Mutating an antibody against a helix-turn-helix protein

The target is a helix-turn-helix domain-containing protein from Eubacteriales: MARKRRGGKGEEQARQSDTSDTLGEVLKAHRKRCGMTQEFVAEAVGVSCQAVSKWESGLSCPSTANLLTLAKLYGVSMEKLLRQAEAERRDTQAE

The starting antibody Fv, with VH and VL each numbered sequentially, is: VH: QVQLVQSGAEVKKPGSSVKVSCKASGGSFRRSAYSWVRQAPGQGLEWMGRIVVFLDLPNYAQKFQGRVTITADESTSTAYMELSSLRSEDTAVYYCASRELYINRPYPVREIWGQGTMVTVSS VL: DIQMTQSPSSLSASVGDRVTITCRASQGISKYLAWYQQKPGKAPKLLIYDASSLYTGVPSRFSGSGSGTDFTFTISSLQPEDIATYYCQQKFQVPYTFGGGTKVEIK

Co-folded model of the target and the binder:
Amino acid sequence: MARKRRGGKGEEQARQSDTSDTLGEVLKAHRKRCGMTQEFVAEAVGVSCQAVSKWESGLSCPSTANLLTLAKLYGVSMEKLLRQAEAERRDTQAE
Amino acid sequence: QVQLVQSGAEVKKPGSSVKVSCKASGGSFRRSAYSWVRQAPGQGLEWMGRIVVFLDLPNYAQKFQGRVTITADESTSTAYMELSSLRSEDTAVYYCASRELYINRPYPVREIWGQGTMVTVSS
Amino acid sequence: DIQMTQSPSSLSASVGDRVTITCRASQGISKYLAWYQQKPGKAPKLLIYDASSLYTGVPSRFSGSGSGTDFTFTISSLQPEDIATYYCQQKFQVPYTFGGGTKVEIK
């Protein structure tokens, strides 16, 4: 079970950590929708396969620059990615 | 069959800029990454940066960050590398290299190199 | 950045000898290593990609092995036309750094 962060003035870090978990699932879904391997995404972005794997599993969050590149690669806006991650977080919390 | 033809040799003064072109004929320019590698006389190969054409987003080695600009023009199938604030240490042969990016692997890697462009920086 | 340490820096061998060159990465790079041959005045020529895969048209006397941090390039029987400088390059993550090169000469 992935560790989640909470707290007052740590809201940005906690939100990024929560968004990281659900964002990873959203990123994985888009990659699979596009028919891409993690290896292809890694080469296109210029990062390691391990970095892509960690992003998709929620073990790390892509930088803003990498997220913008991923959005461009998957043919979606960064706003859509973040809204989808937020929607997934709400659904998980409501359960 | 992709061929890469680079612009001709240049002699530059310190403090100026140089822009080297790399024209691709054949192949899939948009679905390729274009890398720039330099080699000073008697020295090894040094990776400078690359651009993934369809993403239009370059990556640079930190050593060249702020001095190098790598671009691609899809309308002419030409990649460019511009190096500013030239120093004598920038005297080198500058190579472009292309690599096709395929969604599925494994299948044969295709990597093509240009002939190189000598840039001499002298007072 | 990933530093690539290549050794030896030069070697001299006889025709027919087995030649071995090593490349060490400062961190794990999985299989994402390439080997190049460069002759004076010419662009580098890709020989091996993904540590051990032979590039199209490359003679079978050239081979590569390794994974992680330690990689080996081998010429099973050195030929006169193999006089060149050989470079490794990691293709794991940008910047795609090169090793320092190994100059191979015939005795």

All structures here come from modelling, and their effects on binding are predicted rather than measured.

If I to Q at position 103 of VH went into the starting design, would the modelled complex be more or less stable?

Result: About equally stable. VH I103, in CDR-H3, rests against the target's M36 and F40. Glutamine keeps those contacts and adds a backbone hydrogen bond to target T37. The new bond may just offset the cost of placing a polar side chain on a hydrophobic surface. The starting design remains the current lead.

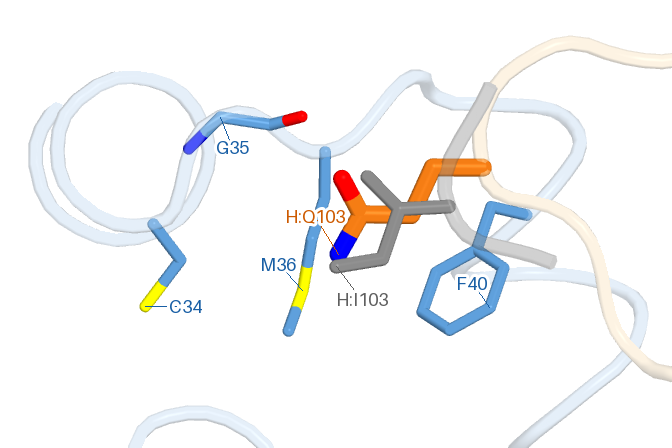
VH I to Q at position 103 near target M36 and F40, with the old side chain gray, the new one orange and target residues blue. These views use one predicted model apiece and draw its polar contacts as dashes; a bond that most other predictions lack is treated as absent in the text.

Weaker or stronger in the prediction: the binder with R to H at position 50 of VH, Q to H at position 93 of VL and Y to R at position 96 of VL?

Result: Much weaker. In the current lead, VH R50 of CDR-H2 hydrogen-bonds to the backbone of target E43 and A44. In CDR-L3, VL Q93 lies against target V47, and VL Y96 grazes E43 and G46. The variant cannot be placed reliably on the target. Histidine may be too short to replace the arginine, but the three mutations cannot be judged separately.

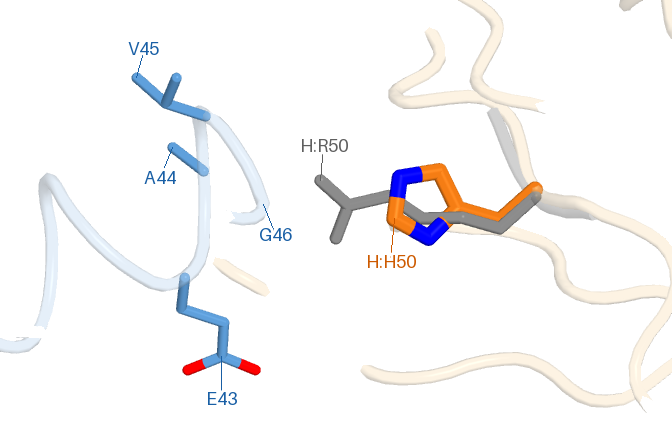
VH R to H at position 50, overlaid on the current lead's pose beside target E43, A44, V45 and G46.

Would you keep or drop the variant with N to I at position 59 of VH?

Result: Drop it; predicted binding suffers badly. VH N59, in CDR-H2, only brushes target V45. Isoleucine might seem a natural partner for valine, yet the model finds no dependable binding position. So light a contact does not explain the loss, although a branched side chain could crowd its neighbours.

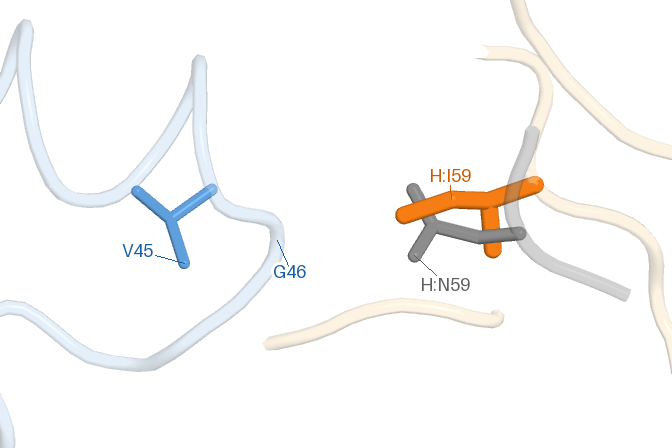
VH N to I at position 59 near target V45 and G46.

What does F to V at position 54 of VH do to the modelled interaction?

Result: It loosens it greatly. VH F54 extends from CDR-H2 to meet L73 on a target helix. With valine, the binder's placement becomes uncertain. Both side chains are hydrophobic, so the likely problem is that valine lacks the ring's reach and surface area.

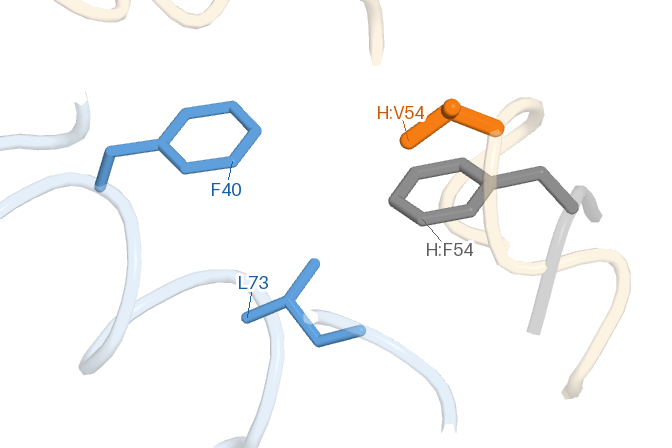
VH F to V at position 54 near target F40 and L73.

True or false: S to H at position 30 of VL strengthens predicted binding.

Result: False; it is predicted to become far weaker. VL S30, in CDR-L1, has only a glancing contact with target Q50. Histidine lies against Q50 and hydrogen-bonds to it, so the contacts alone would suggest a gain and leave the loss unexplained. An added hydrogen bond does not guarantee a better design.

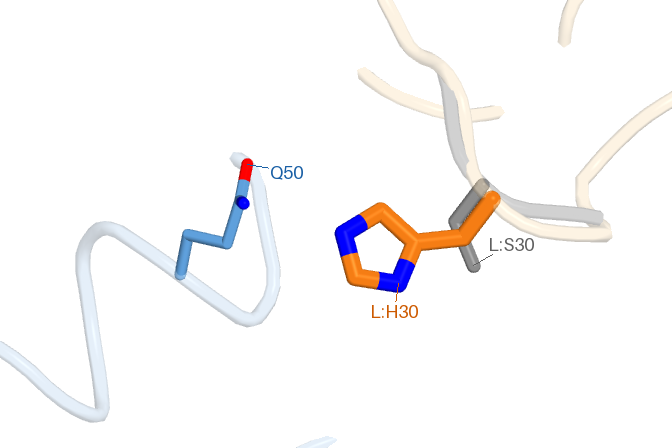
VL S to H at position 30 beside target Q50.

Would L to D at position 55 of VH strengthen the binder's modelled grip?

Result: No, it weakens the grip severely. VH L55, in CDR-H2, nestles among target A44, K72 and L73, and makes a backbone hydrogen bond to K72. The aspartate variant has no well-defined position on the target. A nearby lysine may make an acid look attractive, but this patch is largely nonpolar, and burying a charge in it is probably costly.

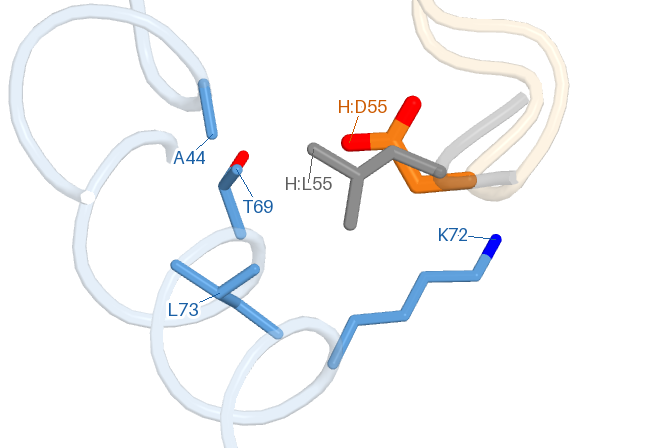
VH L to D at position 55, overlaid on the current lead's pose among target A44, T69, K72 and L73.

If VH took N to G at position 104, Y to R at position 107 and R to K at position 110, would the predicted complex be more or less stable?

Result: Less stable. All three sit in CDR-H3. VH N104 skims target G35, and glycine skims G35 and T37, while positions 107 and 110 make no lasting target contact before or after. Nearby, VH R105 loses its salt bridge to target E43. The loop may have shifted or become more flexible, though no single mutation can be blamed.

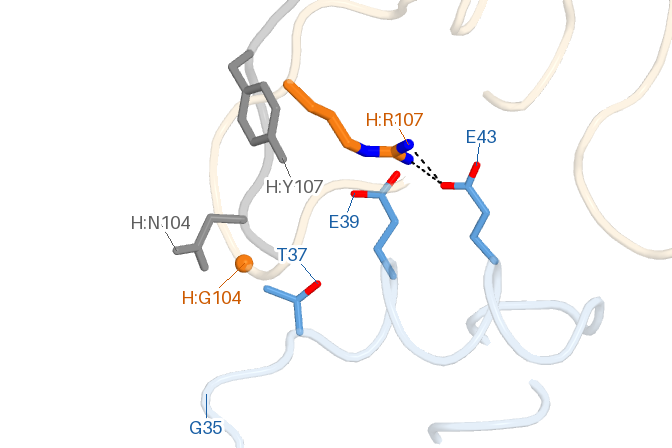
VH N to G at position 104 and Y to R at position 107, with target G35, T37, E39 and E43.

Weaker or stronger, as modelled: the binder with V to L at position 52 of VH?

Result: Far weaker. VH V52, in CDR-H2, makes slight contact with target A44, and with leucine no convincing arrangement of the complex emerges. The mutation looks conservative, but the longer side chain may not fit so close to where VH R50 and L55 also meet A44.

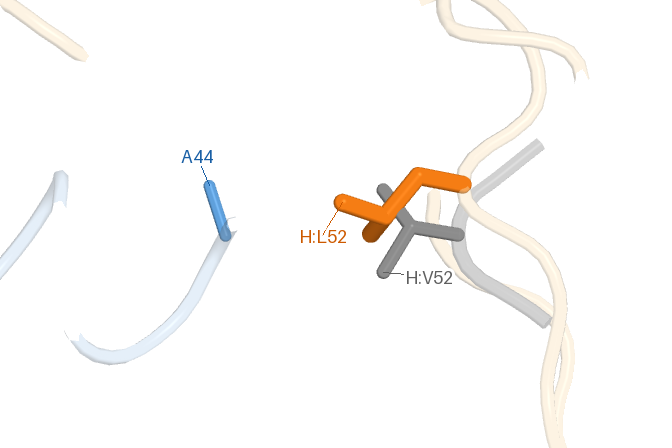
VH V to L at position 52 beside target A44.

Would you keep or drop a variant combining R to F at position 50 of VH, Y to L at position 102 of VH and F to S at position 92 of VL?

Result: Drop it; expected binding falls sharply. The model cannot settle on how this variant binds. Phenylalanine cannot donate the hydrogen bonds that VH R50 makes to the target backbone, and serine removes the ring that VL F92, in CDR-L3, lays against target S48 and Q50. VH Y102, in CDR-H3, only grazes target F40 in the current lead. The first two losses look more serious, but their shares are unknown.

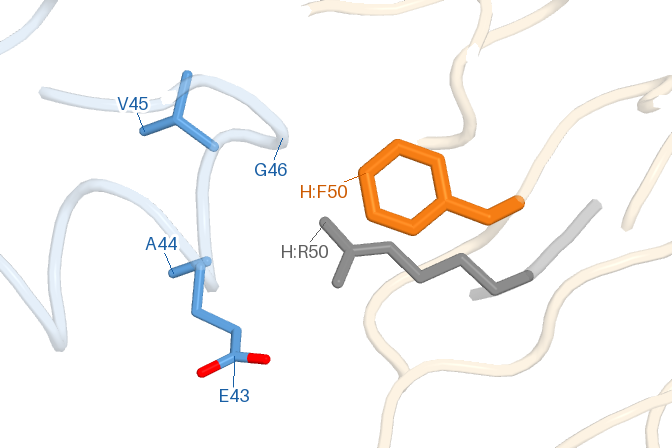
VH R to F at position 50 near target E43, A44, V45 and G46.

What happens to the predicted interaction when VH takes L to W at position 55, L to F at position 57 and N to R at position 104?

Result: It loosens drastically. In the current lead, VH L55 fills the patch at target A44, K72 and L73, its CDR-H2 neighbour L57 leans on T69, and VH N104 brushes G35. All three replacements are larger, and the variant has no trustworthy placement. Overcrowding is plausible, although the combination hides where it would arise.

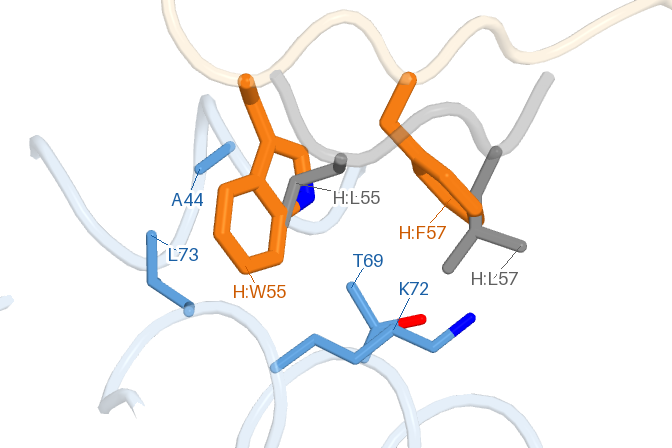
VH L to W at position 55 and L to F at position 57, with target A44, T69, K72 and L73.

True or false: Y to K at position 32 of VL strengthens computed binding.

Result: False; the prediction is essentially unchanged. VL Y32, in CDR-L1, rests against target E39 and hydrogen-bonds to it. Lysine replaces this with a salt bridge to the same glutamate. These appear to be comparable ways of meeting an acidic side chain, and the current lead keeps its tyrosine.

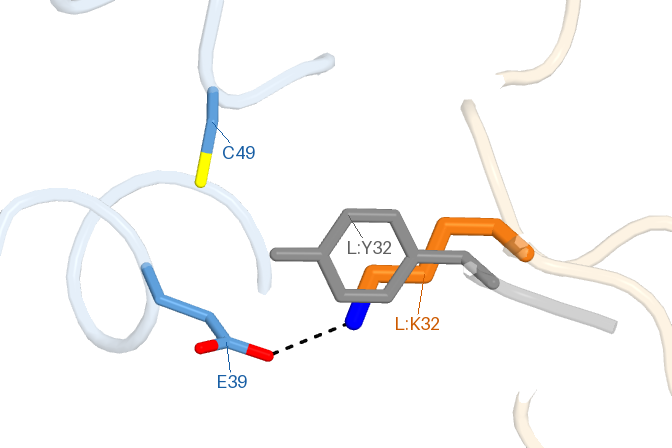
VL Y to K at position 32 near target E39 and C49.

Would R to N at position 50 of VH, on its own, strengthen the predicted grip?

Result: No, it weakens it greatly, and the binding position again becomes unclear. This variant isolates VH R50, which bonds to the backbone of target E43 and A44 near the end of a helix. Exposed carbonyls in such a place suit a long, positively charged hydrogen-bond donor. Asparagine is short and neutral, and the histidine and phenylalanine tried earlier also lack arginine's reach and full charge.

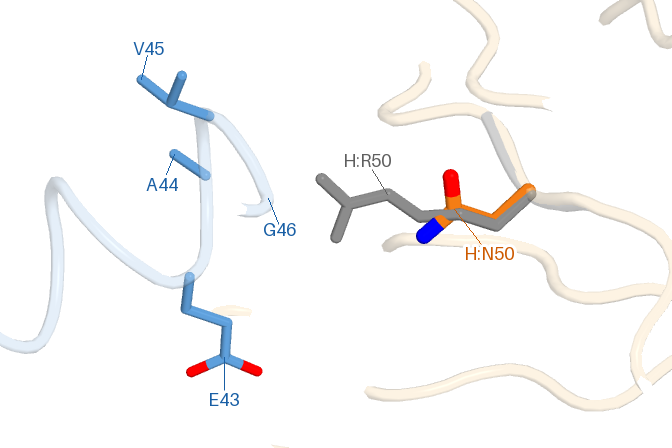
VH R to N at position 50, overlaid on the current lead's pose beside target E43, A44, V45 and G46.

If I to P at position 103 of VH went into the binder, would the modelled complex be more or less stable?

Result: More stable. Where isoleucine lies against target M36 and F40, proline keeps F40 and gains a hydrogen bond between its own backbone and that of T37. VH F54 and L101 also come to rest against F40, while VH R105 loses its salt bridge to E43. Glutamine bonded to T37 without a predicted gain, so the benefit more likely comes from proline shaping CDR-H3. This variant becomes the current lead.

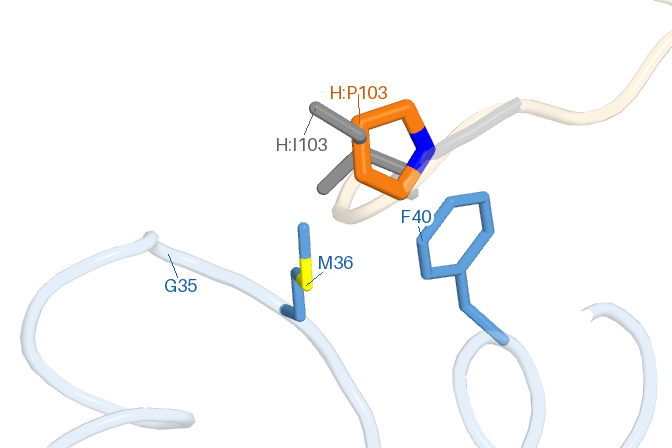
VH I to P at position 103 near target G35, M36 and F40.

Weaker or stronger in the prediction: the current lead with P to S at position 103 of VH?

Result: Weaker. Serine touches target M36 and F40, but the backbone bond to T37 disappears. Isoleucine, glutamine and serine all reach F40 and all fall short of proline, which supports the idea that its constrained backbone matters. Proline stays.

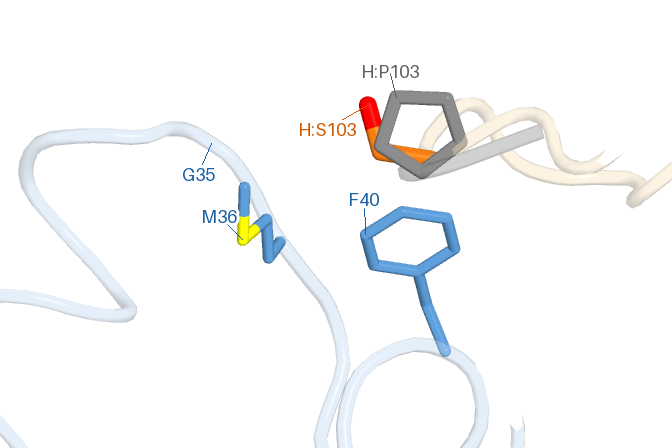
VH P to S at position 103 near target G35, M36 and F40.

Would you keep or drop the variant with Y to F at position 34 of VH, Y to D at position 102 of VH and Q to P at position 93 of VL?

Result: Keep it; predicted binding improves, and all three mutations enter the current lead. VH position 34, in CDR-H1, has no persistent target contact with either ring. VH D102 grazes target F40 as tyrosine did, and VL P93 sits against V47 as glutamine did. VL Y32 gains contact with target C49, while VH V52 eases off A44, VH F54 eases off F40 and VH P103 loses its bond to T37. These shifts do not clearly explain the gain. Proline may steady CDR-L3, but the credit belongs to the set.

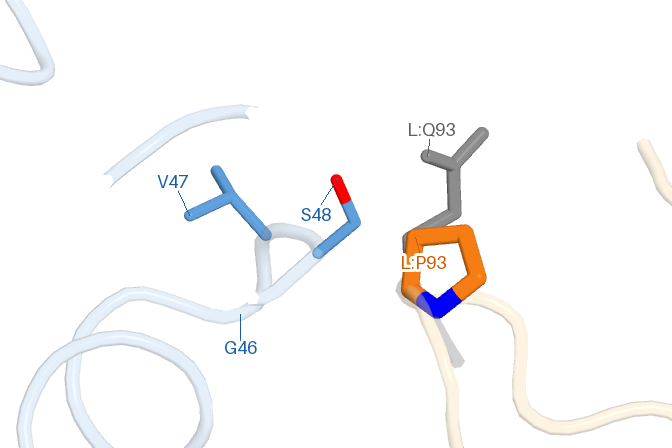
VL Q to P at position 93 beside target G46, V47 and S48.

What does P to T at position 58 of VH do to the computed interaction?

Result: It tightens it, and threonine joins the current lead. Neither residue at this CDR-H2 position stays in touch with the target, so contacts offer no explanation. Removing proline may let the strand carrying VH L57 and N59 settle more comfortably.

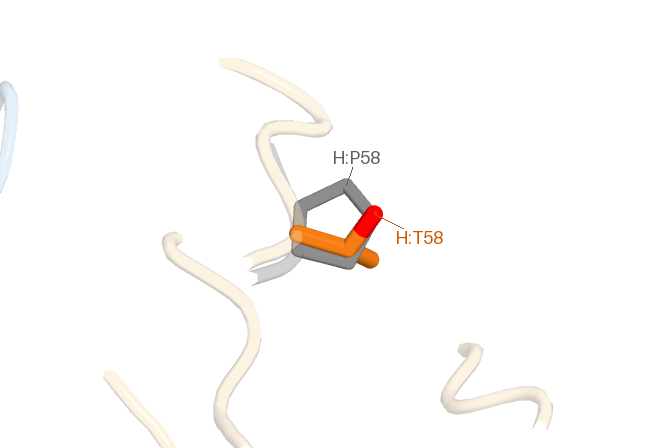
VH P to T at position 58, with no target residue close enough to be drawn.

True or false: L to V at position 101 of VH strengthens predicted binding.

Result: False; it is predicted to weaken. VH L101, in CDR-H3, spans target F40, E43 and A44. Valine keeps F40 and A44 but loses E43, probably because it is too short to cover that face of the helix. Leucine stays.

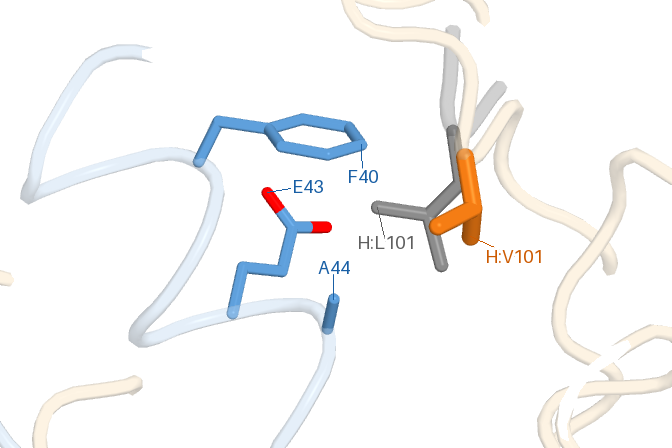
VH L to V at position 101 beside target F40, E43 and A44.

The best design overall carries Y to F at position 34, P to T at position 58, Y to D at position 102 and I to P at position 103 in VH, plus Q to P at position 93 in VL. It is predicted to bind far better than the starting design, and its interface is modelled with confidence.

Its sequence is: VH: QVQLVQSGAEVKKPGSSVKVSCKASGGSFRRSAFSWVRQAPGQGLEWMGRIVVFLDLTNYAQKFQGRVTITADESTSTAYMELSSLRSEDTAVYYCASRELDPNRPYPVREIWGQGTMVTVSS VL: DIQMTQSPSSLSASVGDRVTITCRASQGISKYLAWYQQKPGKAPKLLIYDASSLYTGVPSRFSGSGSGTDFTFTISSLQPEDIATYYCQQKFPVPYTFGGGTKVEIK

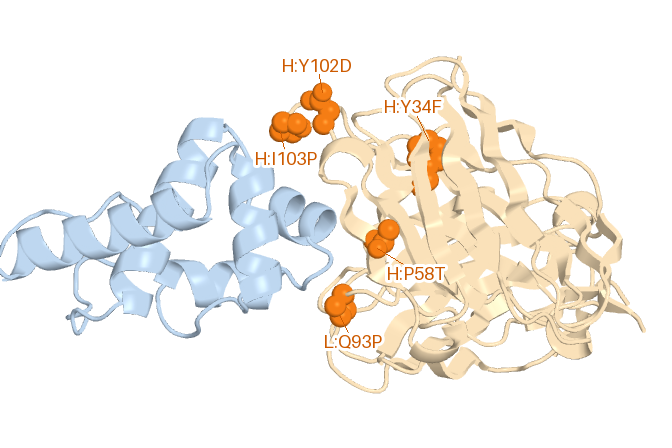
The whole final complex, with the target pale blue, the binder pale orange and the side chains that differ from the start as orange spheres.

So what does this target want from a binder? The predictions favor well-fitted hydrophobic side chains on its helices: an aromatic ring at VH 54 for target L73, leucine at VH 55 for A44, K72 and L73, and leucine at VH 101 for F40, E43 and A44. They also favor arginine at VH 50 for the backbone of E43 and A44, and proline at VH 103 beside M36 and F40.

The target's glutamates take positive or hydrogen-bonding partners. In the final model, VH R99 and R105 pair with E43, and VL K31 and Y32 meet E39, where lysine at VL 32 also served in the starting design. VL F92, P93 and V94 cover the stretch from target G46 to Q50, with V94 bonded backbone to backbone with G46. Threonine is favored over proline at VH 58, away from the target.

The predictions argue against replacing VH R50, shrinking VH F54 or L101, and putting an acid at VH 55. They also warn against treating a light contact as spare room, since bulkier residues at VH 52, VH 59 and VL 30 each bring a large loss in predicted binding.